Q: A tryptophan sits among the strands of this site on the target, a nuclear transport factor 2 family protein from an unclassified Synechococcus.

The target is: MSALAKDWFCGVASDECASSIARLFFHPDARIHAPDGQAFSLEEHRLLHQQWIDESHQLGDFAPTTLCDDPCRIHASGTVYWQARYRESPASGSGVIKAVVGEDWVIERRADGTLCFVLYWTKFFHPLPDSASIRLDQ

The starting design, an 86-residue, three-helix minibinder, is: DEDEDEDEEEYRRAYRAYQALFEKELGEAERALRAKILNGEISPDEYVKAYGEPERRFYERYKDTPLFQKFFYVFFRYFRRRRRRR

Structure prediction before any mutation:
């Protein structure tokens, strides 16, 4: 579980390989669900992240649960410390995002033993007082 | 070492307090929405009514409280210190 998430976030922070690597980590029909109700494809998520540079993600503790109906699936929930800088700084205020991000995942073990996200739900962004606003428009 | 152990304990206390508050205020909404997302599409309007608006009210109510600020500050401090030990 932690290796899957770490590899995914390394890919998110990298502009060069994010979309091709992302397909390895996700079920083909999976979407990334955002706190405003949007559901992004992997490509839409990649394009969204092009507005940010110097991204870093630090995983907090993620606890597996048994809330899923399918015994081949694991539910995990936790938080991520996220920092990023807007490529084009806003006219006023900070151009740096600093936020605690709530994540809710369902992870499935594939037949070959590898793991993939089936549900990827970003439940909230809780920014620090000095954080830039988080824009989810592309 | 000893600083890391103290930071870890402080982080876990703050995290558990934050989780308890979140579960109290939003736990049922979260579980209901997760089921809908997992088993089918939900429109942005349904999402906002079922979870987004309640979560926004939760954040606005607590963002300036000592509990929220303590959790956020402790989380930053704990994980920044672990990163520096590399």
């Amino acid at each position: 579980m932690s290796a899957l998430a770490k590899d995914w976030f390394c890919g998110v922070a990298s502009d060069e390989c994010a979309s091709s690597i992302a397909r390895l980590f996700f079920h083909p029909d999976a979407r990334i669900h955002a706190p405003d109700g949007q559901a992004f494809s992997l490509e839409e998520h990649r394009l969204l992240h092009q507005q940010w540079i110097d991204e870093s993600h630090q995983l907090g503790d993620f606890a597996p649960t048994t809330l899923c109906d399918d015994p081949c699936r694991i539910h995990a929930s936790g938080t991520v410390y996220w920092q990023a800088r807007y490529r084009e700084s806003p006219a006023s205020g900070s151009g740096v995002i600093k936020a605690v991000v709530g994540e809710d995942w369902v992870i499935e073990r594939r037949a070959d033993g590898t793991l993939c996200f089936v549900l990827y739900w970003t439940k909230f962004f809780h920014p620090l007082p000095d954080s830039a606003s988080i824009r989810l428009d592309q | 070492d000893e600083d890391e152990d103290e930071d870890e304990e402080e982080y876990r206390r703050a995290y558990r307090a934050y989780q308890a508050l979140f579960e109290k205020e939003l736990g049922e909404a979260e579980r209901a929405l997760r089921a809908k997302i997992l088993n089918g599409e939900i429109s942005p309007d349904e999402y906002v009514k079922a979870y987004g608006e309640p979560e926004r009210r939760f954040y606005e109510r607590y963002k300036d409280t000592p509990l929220f600020q303590k959790f956020f500050y402790v989380f930053f401090r704990y994980f920044r210190r672990r990163r520096r030990r590399r």

How should I read the swaps?

A: All structures and binding effects here are computed, not measured. Each variant modifies the parent, the best design so far. Swapped residues belong to the binder, and the residues they touch to the target.

Q: What about Tyr15Arg with Phe79His?

A: Tyr15 in helix 1 grazes Asp61, and Phe79 in helix 3 rests on Gln58. Predicted affinity decreases sharply. No reliable pose emerges, so contacts cannot say why.

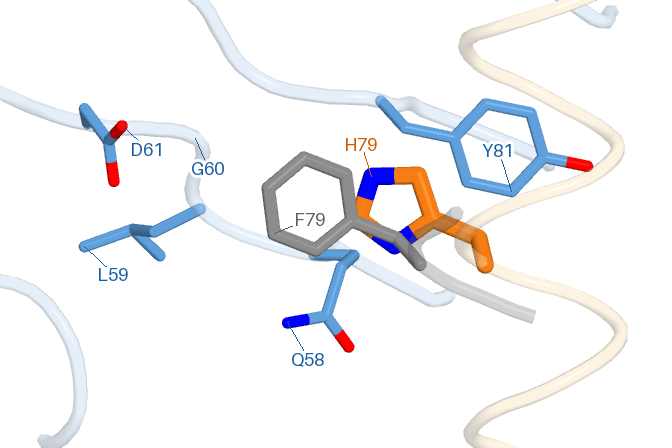
Phe79His is shown with the old side chain gray, the new one orange, and target residues including Gln58 and Tyr81 blue. The close-ups each come from a single predicted structure, whose polar contacts are dashed; the discussion ignores those that don't recur across predictions.

Q: Ile37Val and Phe72Asn?

A: Ile37 in helix 1 touches His33, Leu119 and Trp121; Phe72 in helix 3 meets Val100. The pair is computed to be very unfavorable, with no dependable pose. Both swaps remove nonpolar surface, probably loosening the packing.

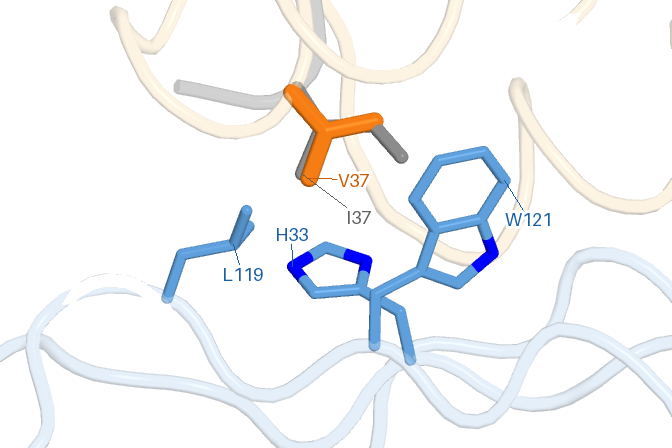
Ile37Val is shown near target His33, Leu119 and Trp121.

Q: Leu33Arg and Phe76Leu?

A: Leu33 lies against Trp121, and Phe76 against Tyr81, Lys98 and Leu128. This is a far poorer predicted binder, its placement uncertain. Arginine may suit the nonpolar contact poorly, though neither swap is isolated.

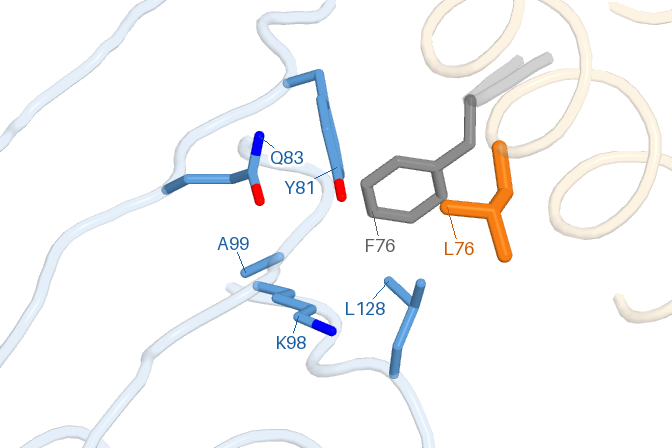
Phe76Leu appears beside target Tyr81, Lys98 and Leu128.

Q: How do Glu30Tyr, Leu33Glu and Tyr51Glu fare?

A: All three original residues touch Trp121, and Glu30 also pairs with Lys123. The swaps are predicted to weaken binding greatly, leaving no convincing pose. Burying carboxylates against tryptophan is probably costly.

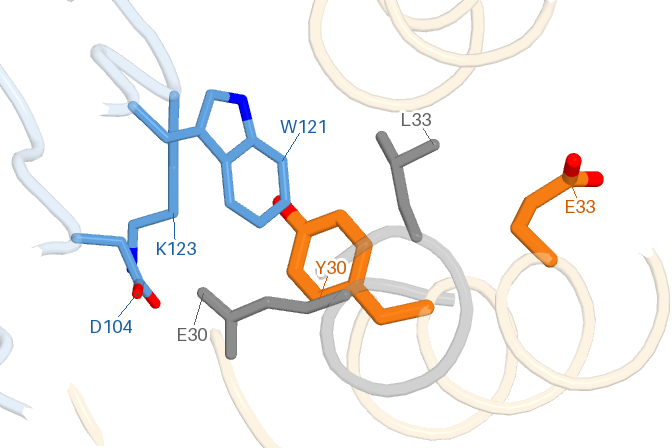
Glu30Tyr and Leu33Glu appear with target Asp104, Trp121 and Lys123.

Q: Tyr11Val, Arg34Lys and Ile37Thr?

A: Tyr11 brushes Asp61, Arg34 bonds to His75 and Asp104, and Ile37 covers Leu119 and Trp121. Predicted affinity decreases steeply, and the pose is unresolved. Lysine may miss arginine's hydrogen-bonding geometry, while threonine offers less hydrophobic surface.

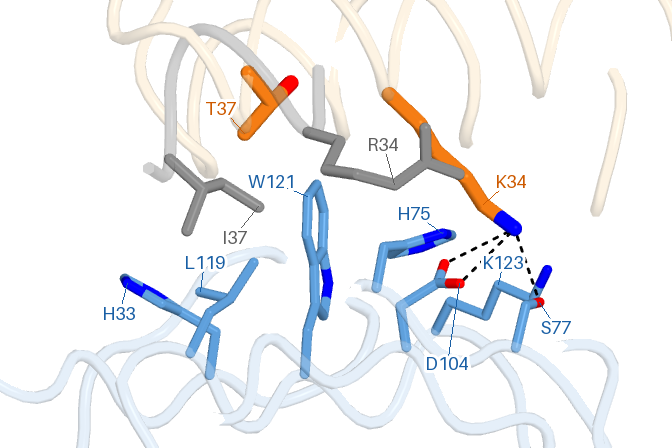
Arg34Lys and Ile37Thr are drawn with target His75, Asp104 and Trp121.

Q: Tyr15Trp and Glu30Arg?

A: Tyr15 hardly reaches the target; Glu30 pairs with Lys123 but sits near negatively charged Asp104. Predicted affinity increases, and this becomes the parent. In a shifted pose, Trp15 lies on Asp61, while Arg30 meets His75 and hydrogen-bonds to Ser77. The larger ring and relief of acid repulsion may outweigh placing arginine near Lys123.

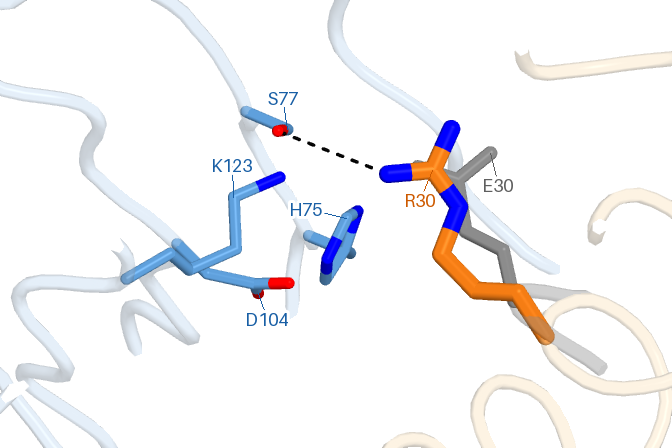
Glu30Arg is shown among target His75, Ser77, Asp104 and Lys123.

Q: What of Trp15Tyr, Arg34Glu, Asp45Glu and Phe79Arg?

A: Trp15 touches Asp61, Arg34 meets Thr65 and His75, Asp45 hydrogen-bonds to His33, and Phe79 contacts Gln58 and Tyr81. The combination is predicted to impair binding severely. Without a trustworthy pose, lost aromatic packing is only a guess.

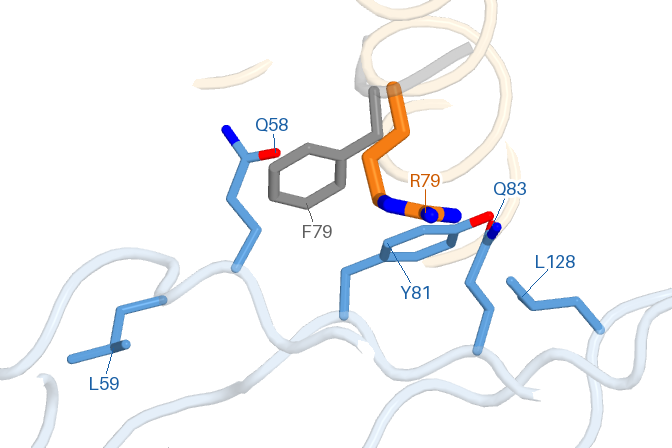
Phe79Arg appears near target Gln58 and Tyr81.

Q: Arg34Leu, Leu38Asp and Phe76Ala?

A: Arg34 rests on Thr65 and His75, Leu38 on a patch including Leu67 and Arg73, and Phe76 on Leu128 and Asp130. This is a better predicted binder, and all three swaps carry forward. Leu34 keeps His75, Asp38 salt-bridges Arg73 and hydrogen-bonds to His75, and Ala76 fits against Tyr81 and Leu128. The new charge pair plausibly contributes.

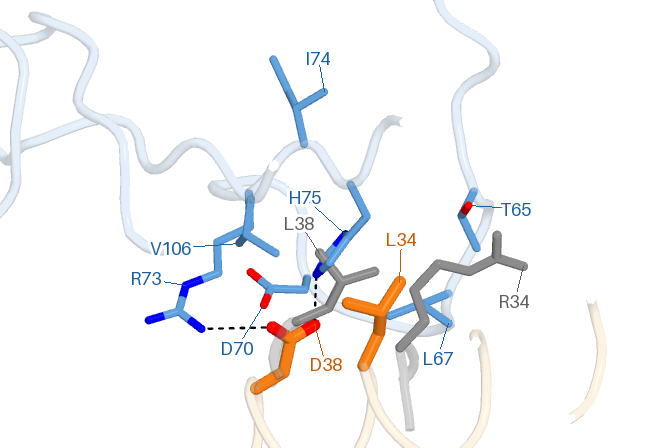
Leu38Asp and Arg34Leu are shown with target Leu67, Arg73 and His75.

Q: Asp45Tyr, Tyr51Glu, Glu55Trp and Phe71Leu?

A: In helix 2, Asp45 bonds to Arg31 and His33, Tyr51 touches Trp121, and Glu55 pairs with Lys123; in helix 3, Phe71 meets Thr79. The set is computed to be highly unfavorable. The binder docks differently, with Tyr45 on Gln58, Glu51 on Thr79 and Trp55 on Ser77, perhaps because helix 2 loses its charge pairing and nonpolar fit.

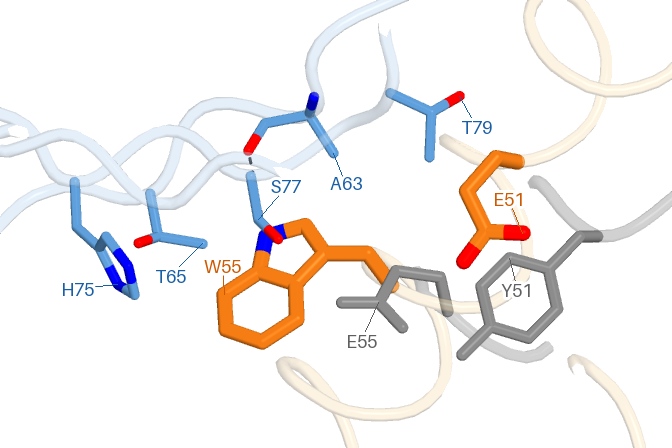
Glu55Trp and Tyr51Glu appear with target Ser77 and Thr79.

Q: Tyr18Trp, Tyr51His, Phe79Tyr and Arg83Gln?

A: Tyr18 skims Phe124, Tyr51 touches Trp121, Phe79 spans Gln58 to Gly60, and Arg83 hydrogen-bonds to Ser56. Predicted affinity decreases greatly. In another pose, Trp18 takes Trp121, His51 meets Thr79 and Tyr79 moves to Arg31. Such rearrangement obscures each swap's role.

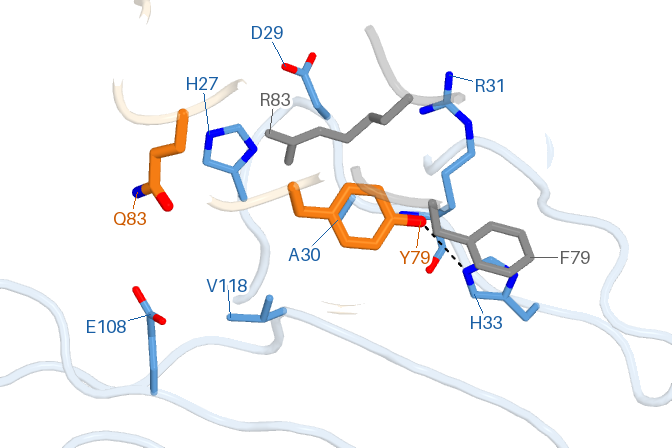
Phe79Tyr and Arg83Gln are drawn near target His27, Arg31 and Val118.

Q: And Tyr59Leu with Phe72Asn?

A: Both original rings contact Phe124 and His126, and Phe72 also touches Val100. The variant is a much poorer predicted binder. It sits elsewhere, with Leu59 grazing Thr65 and Asn72 grazing Leu67, suggesting that the rings help anchor the parent.

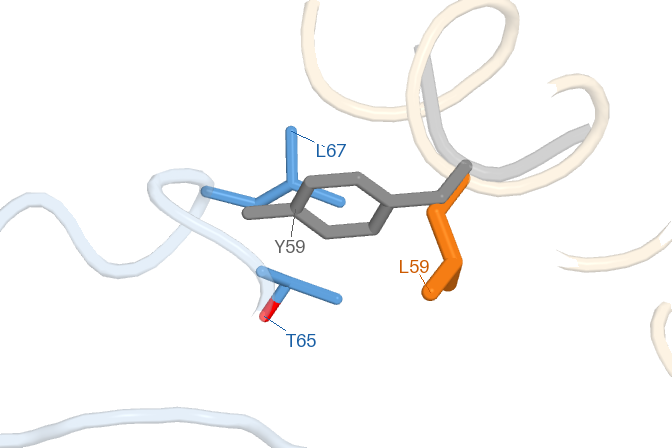
Tyr59Leu is shown with target Thr65 and Leu67.

Q: Phe22Glu, Tyr51Met, Glu55Tyr and Arg83Ala?

A: Phe22 brushes Lys123, Tyr51 and Glu55 lie on Trp121, Glu55 pairs with Lys123, and Arg83 bonds to Ser56. These swaps are predicted to strengthen binding and enter the parent. Glu22 takes over the Lys123 salt bridge, Met51 keeps Trp121, and Tyr55 covers Trp121, Lys123 and Phe124; Ala83 contacts little. Relocating the acid probably allows more packing while preserving the charge pair.

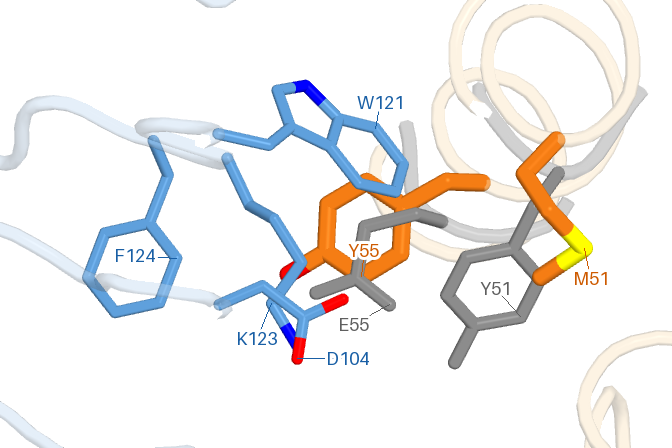
Glu55Tyr and Tyr51Met appear beside target Trp121, Lys123 and Phe124.

Q: Tyr11Ile and Arg82Met?

A: Tyr11 hydrogen-bonds to Thr79 and the Asp61 backbone, and Arg82 to Gln58 and the Leu59 backbone. The pair is computed to be strongly unfavorable. Ile11 makes no lasting contact and Met82 only skims Gln58, probably because nonpolar side chains cannot replace those bonds.

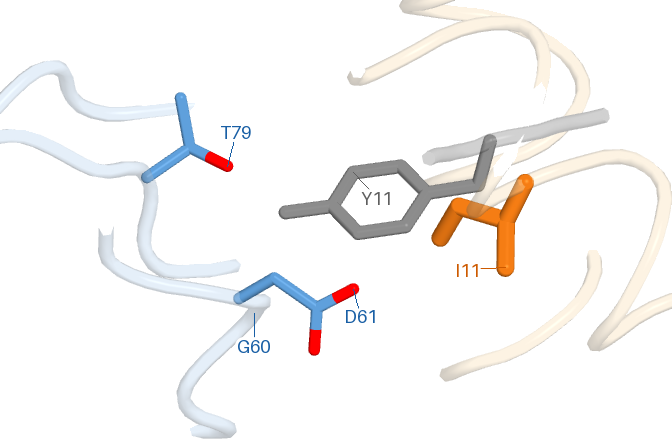
Tyr11Ile is drawn with target Gly60, Asp61 and Thr79.

Q: How about Tyr11Ser, Trp15Lys, Asp38Glu and Arg56Met?

A: Tyr11 and Trp15 engage Asp61 and Thr79, Asp38 pairs with Arg73, and Arg56 grazes Pro35. Predicted affinity decreases. Ser11 loses contact, Lys15 keeps only the bond to Asp61's backbone, Glu38 moves to Leu67 and Cys68, and Met56 meets Pro35. Losing the rings and the Arg73 bridge likely outweighs the gains.

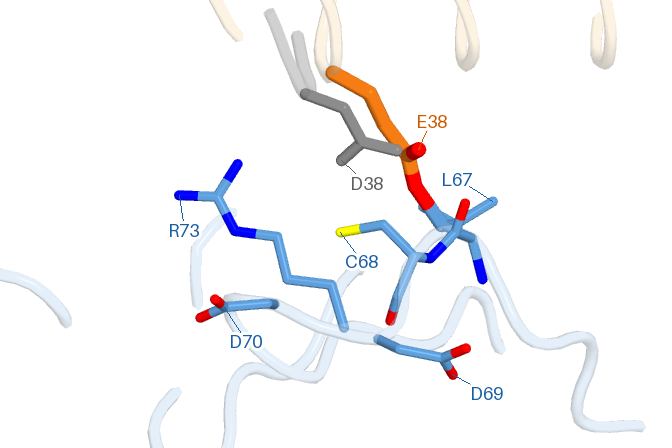
Asp38Glu appears near target Leu67, Cys68 and Arg73.

Q: Tyr47Lys, Phe79Ser and Arg80Tyr?

A: Tyr47 covers Leu119 and Trp121; Phe79 spans Gln58 to Gly60, Thr79 and Tyr81; Arg80 touches Tyr81 and Leu128. The swaps are predicted to impair binding heavily. Lys47 disengages, Ser79 retains only Gln58 and Tyr81, and Tyr80 scarcely reaches Tyr81, so reduced packing is the likely cause.

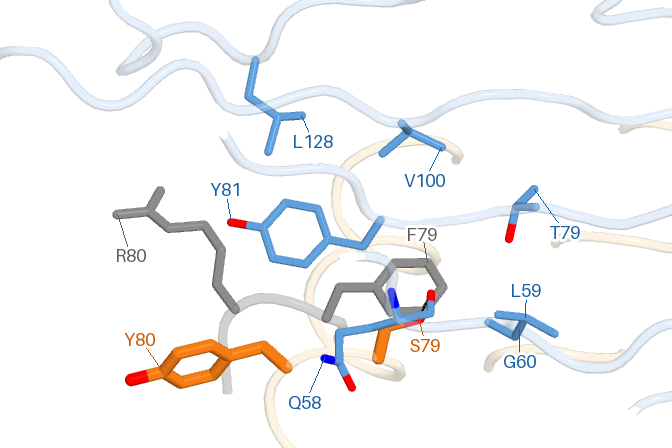
Phe79Ser and Arg80Tyr are shown with target Gln58, Tyr81 and Leu128.

Q: Leu34Gln, Ala35Lys, Arg80His and Arg82Lys?

A: Leu34 touches Leu67 and His75, Ala35 has no stable partner, Arg80 meets Tyr81 and Leu128, and Arg82 bonds to Gln58 and Leu59. This is a poorer predicted binder. Gln34 hydrogen-bonds to Thr65 and Thr66, but His80 only brushes Tyr81 and neither lysine engages. The new bonds apparently fail to offset the losses.

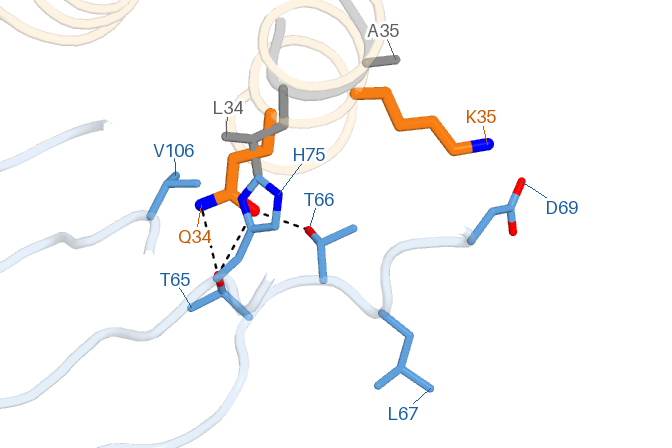
Leu34Gln and Ala35Lys appear with target Thr65, Thr66 and His75.

Q: Ala35Phe, Tyr55Leu and Phe72Gln?

A: Ala35 is free, Tyr55 covers Trp121, Lys123 and Phe124, and Phe72 touches Val100, Phe124 and His126. The set is predicted to weaken binding greatly. Phe35 finds no partner, and although Gln72 hydrogen-bonds to His126, both it and Leu55 miss Phe124, which may explain the drop.

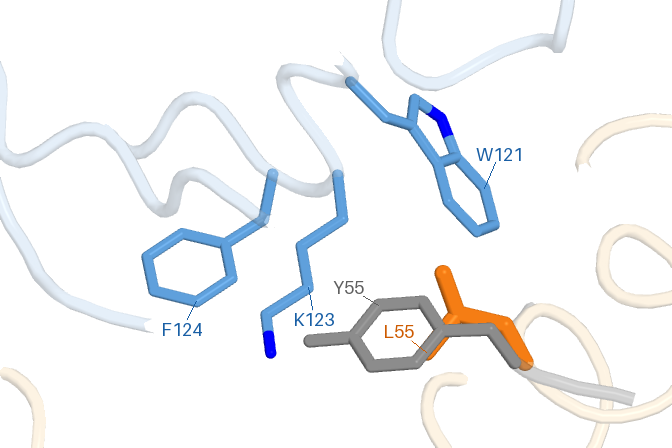
Tyr55Leu is drawn beside target Trp121, Lys123 and Phe124.

Q: Which design is best overall?

A: It combines Tyr15Trp, Phe22Glu, Glu30Arg, Arg34Leu, Leu38Asp, Tyr51Met, Glu55Tyr, Phe76Ala and Arg83Ala. It is a far better predicted binder than the start, with a confidently modelled interface.

Its sequence is: DEDEDEDEEEYRRAWRAYQALEEKELGEARRALLAKIDNGEISPDEYVKAMGEPYRRFYERYKDTPLFQKFFYVFARYFRRRARRR

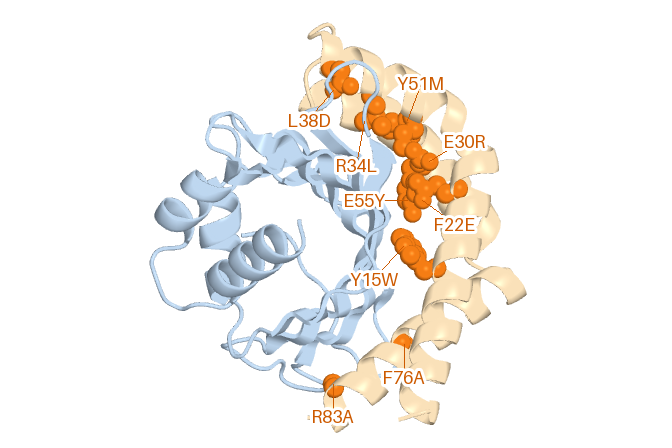
The final complex shows the target pale blue, the binder pale orange, and side chains differing from the start as orange spheres.

Q: What does this target want from a binder?

A: The swaps come in groups, so individual preferences are inferred. The predictions favor nonpolar or aromatic cover over target Trp121 and Phe124, supplied by binder Tyr47, Met51, Tyr55, Tyr59 and Phe72. They also favor binder Phe79 against target Gln58 and Tyr81, and Leu34 against target His75, while binder position 76 can be small.

Around that packing, they favor binder acids Glu22, Asp38 and Asp45 facing target Lys123, Arg73 and Arg31, respectively, and hydrogen bonds from binder Tyr11, Trp15 and Arg82 to the target backbone. They disfavor replacing the nonpolar cover of Trp121 with charges, giving up the phenylalanines at binder positions 72 and 79, and removing the long hydrogen-bonding side chains at 11 and 82.